The target is the NlpC/P60 domain-containing protein from Maritalea.

Target sequence: MTTSESVIACAKSWLGTPYLHQAAAKDIGCDCLGLILGVGRELGVALPRTVPAYSANWRDPHSGGELERMADRYLIRQAPGKAHPGDILLFRMRRDLPAKHCAILIAPTQMIHAQEGVGTIQLTFDTPWQRRLVARYNFPN

Starting antibody Fv, with heavy (HC) and light (LC) chains each numbered sequentially: VH: QVQLVETGGGLVQPGGSLRLSCEASEIPISDYAMTWVRQAPGKGLEWVSLILRYGIIVLSDSLKGRFTVSRDNSKNTMNLEMNSLRAGDTAVYYCARSPVTQLGALDVWGQGTTVTVSS VL: AIQLTQSPSSLSASVGDRVTITCQATHDTMGNLNWYQQKPGKAPKLLIYDSSQLQTGVPSRFSGSGFGTTFTFTISSLQPEDIATYFCHQLYDYRGIFGPGTKVEIK

All structures and binding effects described here are computed predictions, not laboratory measurements.

## Trial 1

What happens with HC T101→I and LC D50→P, Y92→W and Y94→D? HC T101 hydrogen-bonds to target Q122, LC D50 to target T124, and LC Y94 to target Y19 and G117; LC Y92 grazes target E116 and G117.

The set is predicted to be strongly deleterious. No reliable pose emerges, but removing the LC D50 and Y94 side-chain bonds is a plausible cause.

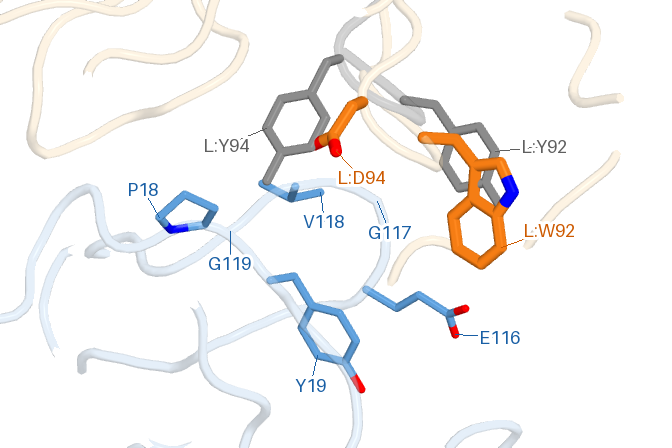
LC Y94→D and Y92→W near target Y19 and E116 to V118, with old side chains gray, new ones orange and target residues blue. Throughout, dashed lines are the polar contacts of just the one model drawn; the description keeps to bonds found in a majority of the models.

## Trial 2

How do HC A105→V and LC M30→L fare? The alanine has no steady target contact, while the methionine nestles among target M93, H101, Q115 and W129.

Predicted affinity is much lower, and the pose is uncertain. Branched leucine may fit this pocket less well than flexible methionine, though neither change is tested alone.

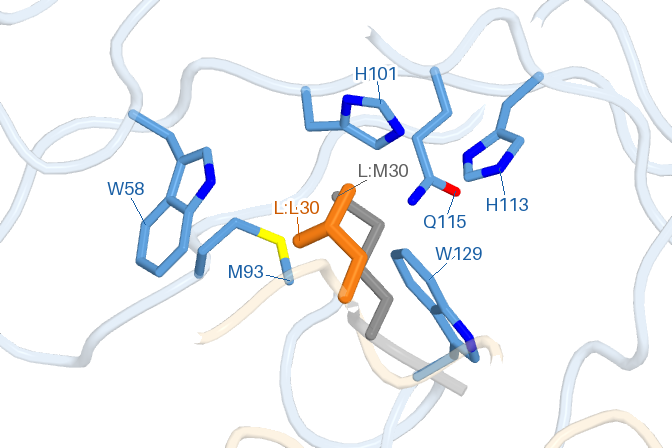
LC M30→L among target M93, H101, Q115 and W129.

## Trial 3

What follows from LC T29→V, D50→L and S52→D? Respectively, the original residues brush target Q115, bond to T124 and bond to D126.

The variant comes out far behind in the prediction, without a dependable pose. The new aspartate could repel target D126, and leucine cannot make side-chain hydrogen bonds.

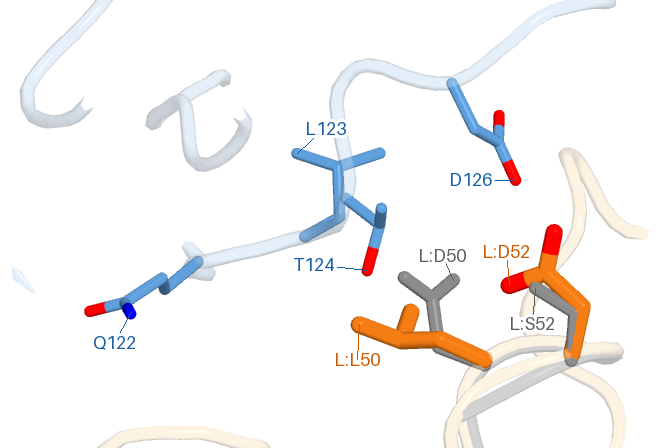
LC D50→L and S52→D, laid onto the baseline pose, near target L123, T124 and D126.

## Trial 4

What do HC Y54→N and T101→N do alongside LC S52→H and Y92→N? HC Y54 lies against target G16 and bonds to target D27. HC T101 and LC S52 bond to target Q122 and D126 respectively, and LC Y92 skims target E116.

The predicted effect is negative. The new contacts are unresolved, but replacing both tyrosines may sacrifice useful surface.

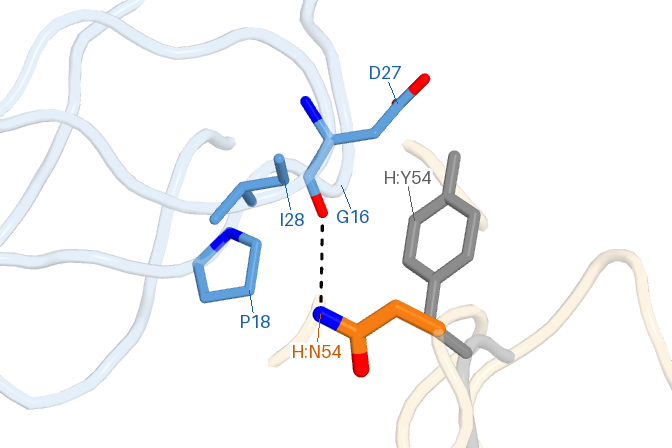
HC Y54→N near target G16 and D27.

## Trial 5

What about HC Y54→R and T101→Y with LC N32→P and R95→K? The HC pair contacts target G16, D27 and Q122. LC N32 grazes target Q115 and V118, and LC R95 has no stable target partner.

This is computed to be highly unfavorable. With no trustworthy pose, loop distortion by proline or crowding by tyrosine are only guesses.

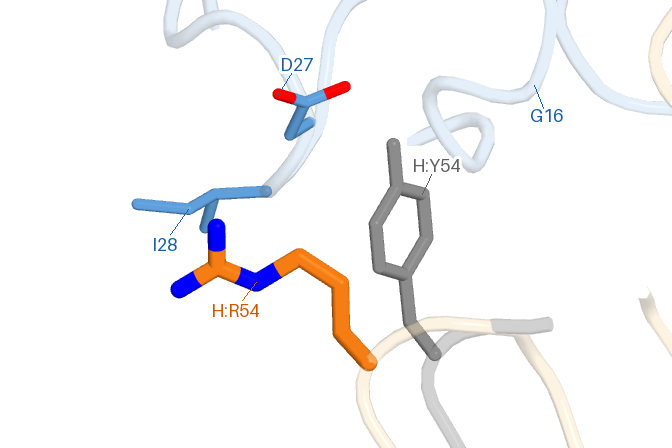
HC Y54→R near target G16 and D27.

## Trial 6

How does the baseline respond to HC T101→S with LC T29→S and Y94→D? The threonines meet target Q122 and, lightly, Q115. The tyrosine covers target V118 and bonds to the Y19 and G117 backbone.

Predicted affinity is far lower, and no pose is convincing. LC Y94→D recurs from trial 1, suggesting that a short, charged side chain is a poor substitute for this ring.

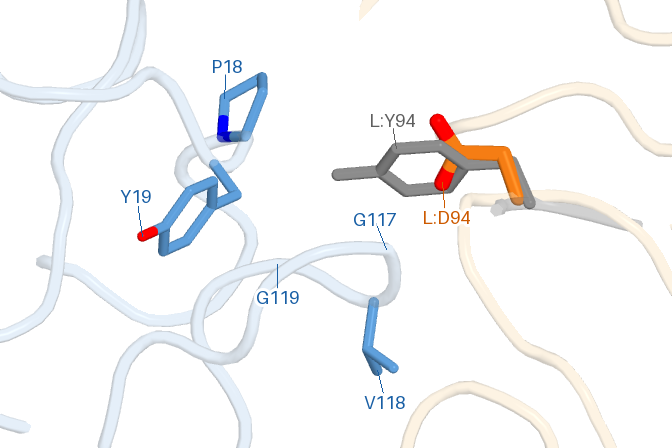
LC Y94→D, laid onto the baseline pose, near target Y19, G117 and V118.

## Trial 7

Where do HC V100→F and LC Q53→K and Y92→A lead? The glutamine hydrogen-bonds to target T124, the valine skims target L15, and the tyrosine grazes target E116 and G117.

The variant comes out behind in the prediction, so the starting design remains the baseline. Its placement is too uncertain for contacts to explain why.

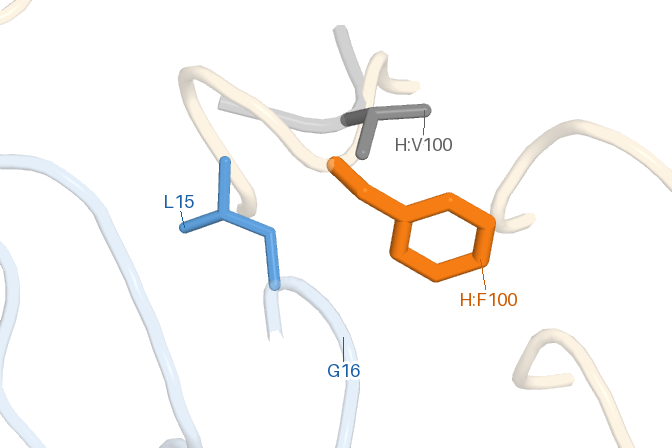
HC V100→F near target L15 and G16.

## Trial 8

What results from HC P28→T and Q102→N with LC G31→S and N32→I? HC P28 and LC G31 lack steady target contacts. HC Q102 brushes target Q122 and L123, and LC N32 brushes target Q115 and V118.

The combination is predicted to be beneficial and becomes the baseline. LC S31 hydrogen-bonds to target W129, and LC I32 packs against target I121 and L123. HC N102 just reaches target I121, while HC T28 stays clear. The added bond and hydrophobic packing probably outweigh a lost bond between LC D50 and the target T124 backbone.

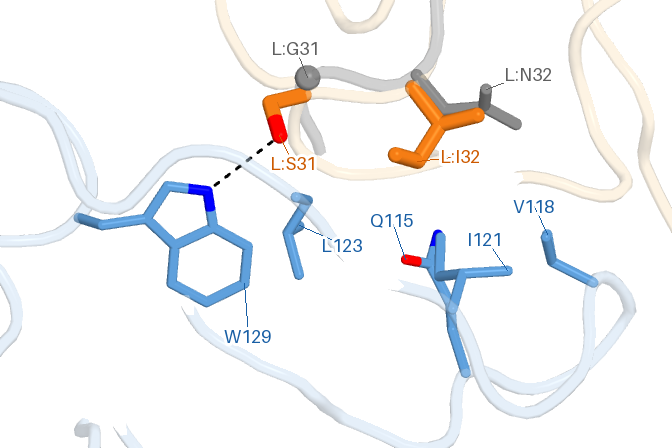
LC N32→I and G31→S near target I121, L123 and W129.

## Trial 9

What does HC L103→P do alone? This CDR-H3 leucine only grazes target V118 and I121.

Predicted affinity is higher, and the change is kept. Proline rests against target I121, so its compact ring may fit this hydrophobic patch better while stiffening the loop.

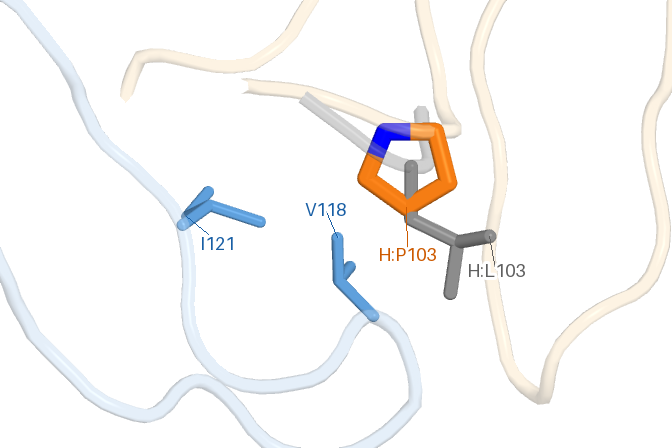
HC L103→P beside target V118 and I121.

## Trial 10

How do HC R53→P, Y54→P and I56→T fare with LC Y92→T? In CDR-H2, HC Y54 engages target G16 and D27, while HC R53 and I56 skim target L15, G16 and P18. LC Y92 grazes target E116 and G117.

The set is computed to be unfavorable. None of the new HC residues holds a steady contact, a loss that likely outweighs a new bond from LC Y94 to the target G119 backbone.

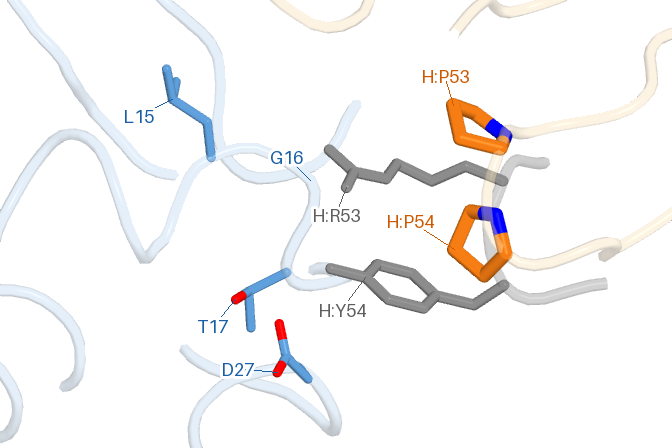
HC Y54→P and R53→P near target L15, G16 and D27.

## Trial 11

What comes of HC T101→S with LC S31→I, D50→N and Q53→V? In order, the old residues contact target Q122, W129, L123 and T124.

The predicted effect is strongly negative, with no reliable pose. One possible contributor is that isoleucine lacks the serine hydroxyl for bonding to target W129.

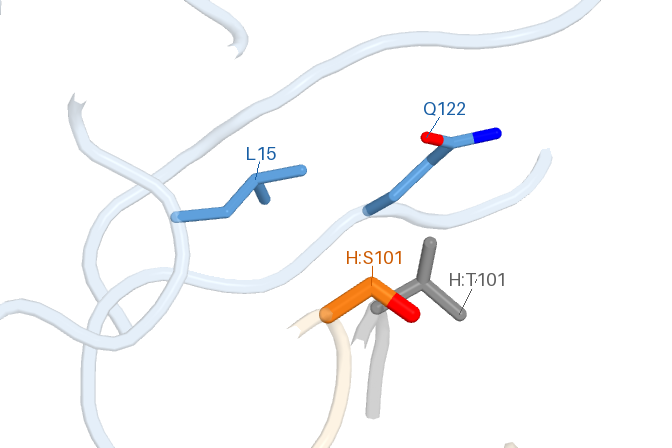
HC T101→S near target L15 and Q122.

## Trial 12

What is the effect of HC P103→R alone? The proline sits against target I121.

The change is predicted to be strongly deleterious. Arginine bonds to the target Q122 backbone but gives up the I121 packing. The site apparently prefers a compact, nonpolar ring to a long, charged chain, even one that adds a hydrogen bond.

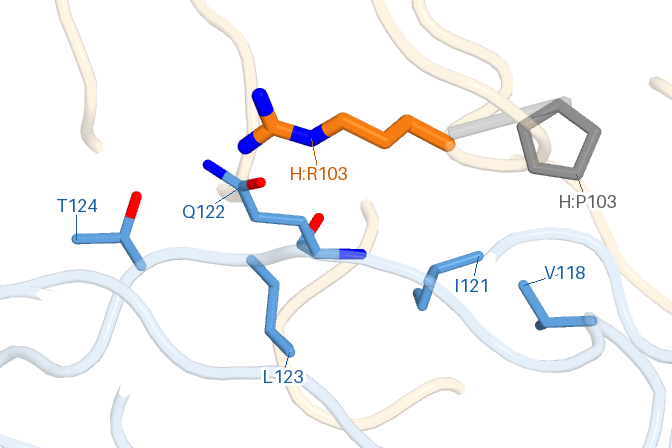
HC P103→R near target I121 and Q122.

## Trial 13

What happens with HC T101→I and LC T29→P and I32→V? The HC and LC threonines bond through their backbones to target Q122 and Q115 respectively, and LC I32 touches target I121 and L123.

This variant comes out ahead in the prediction and becomes the baseline. Both backbone bonds survive, and LC V32 retains target L123. LC M30, D50 and Y92 gain packing with target H113, T124 and E116 respectively, although HC Y54 loses its bond to target D27. The LC may be seating more closely. HC T101→I also appears in trial 1, so that setback probably stems from the accompanying changes.

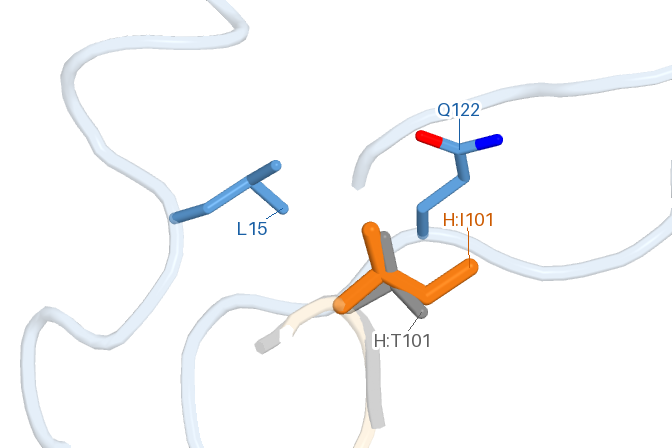
HC T101→I near target L15 and Q122.

## Trial 14

How do HC I56→F and LC S31→L compare with the baseline? The isoleucine brushes target P18, and the serine both touches and bonds to target W129.

Predicted affinity is much lower. HC F56 finds no steady contact, LC L31 merely grazes target Q115, and LC P29 loses its bond to that residue, though HC Y54 regains target D27. As in trial 11, a larger nonpolar residue at LC 31 may be responsible.

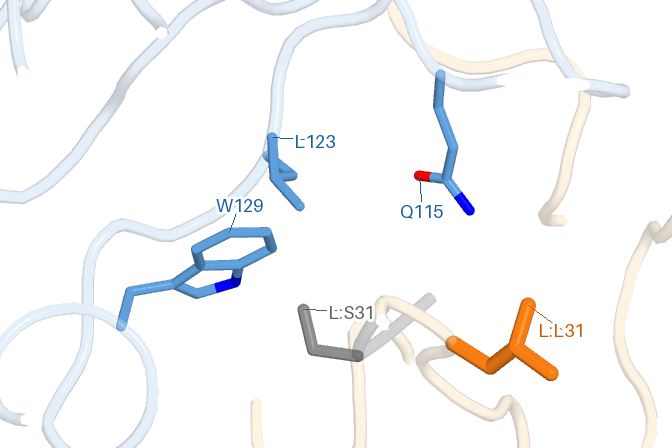
LC S31→L near target Q115, L123 and W129.

## Trial 15

What about HC Y54→N with LC V32→H, D50→H and Y94→I? HC Y54 touches target G16, LC V32 and D50 share target L123, and LC D50 bonds to target T124. LC Y94 engages target Y19, G117 and V118.

The set is computed to be very unfavorable. LC H50 preserves the aspartate's contacts, and LC H32 shifts to target I121. However, HC N54 disengages, LC I94 keeps only its backbone bond to target G117, and LC Y92 loses packing. Removing the two tyrosines is the likeliest cause.

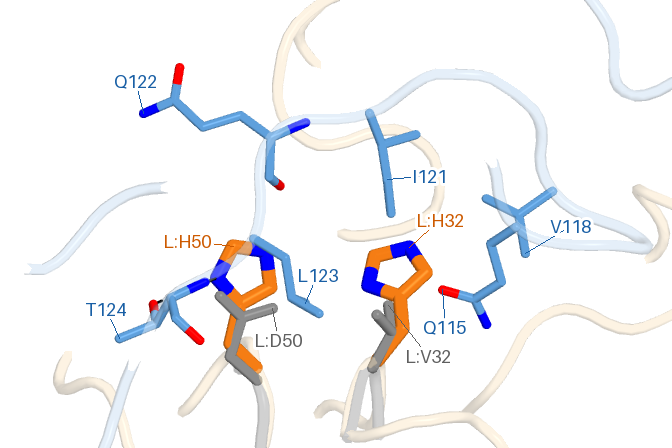
LC D50→H and V32→H near target I121, L123 and T124.

## Trial 16

What do HC L52→M and LC D93→G bring? The leucine has no lasting target contact, and the aspartate pairs backbone to backbone with target G117.

The predicted effect is positive, and both changes are kept. Their contacts are unchanged and do not explain the gain, though removing a negative charge near target E116 might help.

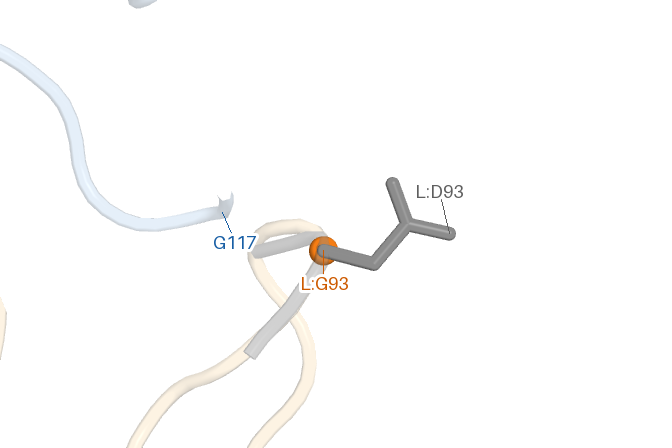
LC D93→G beside target G117.

## What the predictions favor

The best design comes from trial 16 and has much higher predicted affinity than the start. It carries HC P28→T, L52→M, T101→I, Q102→N and L103→P, with LC T29→P, G31→S, N32→V and D93→G.

Final sequence: VH: QVQLVETGGGLVQPGGSLRLSCEASEITISDYAMTWVRQAPGKGLEWVSLIMRYGIIVLSDSLKGRFTVSRDNSKNTMNLEMNSLRAGDTAVYYCARSPVINPGALDVWGQGTTVTVSS VL: AIQLTQSPSSLSASVGDRVTITCQATHDPMSVLNWYQQKPGKAPKLLIYDSSQLQTGVPSRFSGSGFGTTFTFTISSLQPEDIATYFCHQLYGYRGIFGPGTKVEIK

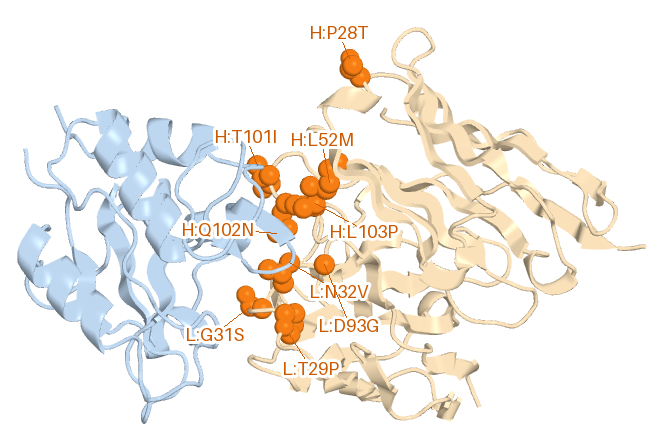
The final complex, with the target pale blue, the binder pale orange and side chains that differ from the start as orange spheres.

The predictions favor compact, nonpolar residues over target V118, I121 and L123, namely proline at HC 103 and valine at LC 32. Around target W129, they favor flexible LC M30 and small, polar LC S31, with the unvaried framework residue LC F67 adding aromatic packing. Tyrosines suit HC 54 and LC 92 and 94, against the target loops around G16 and G117. Polar LC D50 and S52 bond to target T124 and D126, while HC 101 and LC 29 and 93 bond through their backbones and accept some side-chain changes.

Only HC 103 is tested alone, so the other preferences are inferred from grouped changes. With that caution, the predictions argue against arginine at HC 103, bulky nonpolar residues at LC 31, leucine at LC 30, an acid facing target D126, and removal of the interface tyrosines.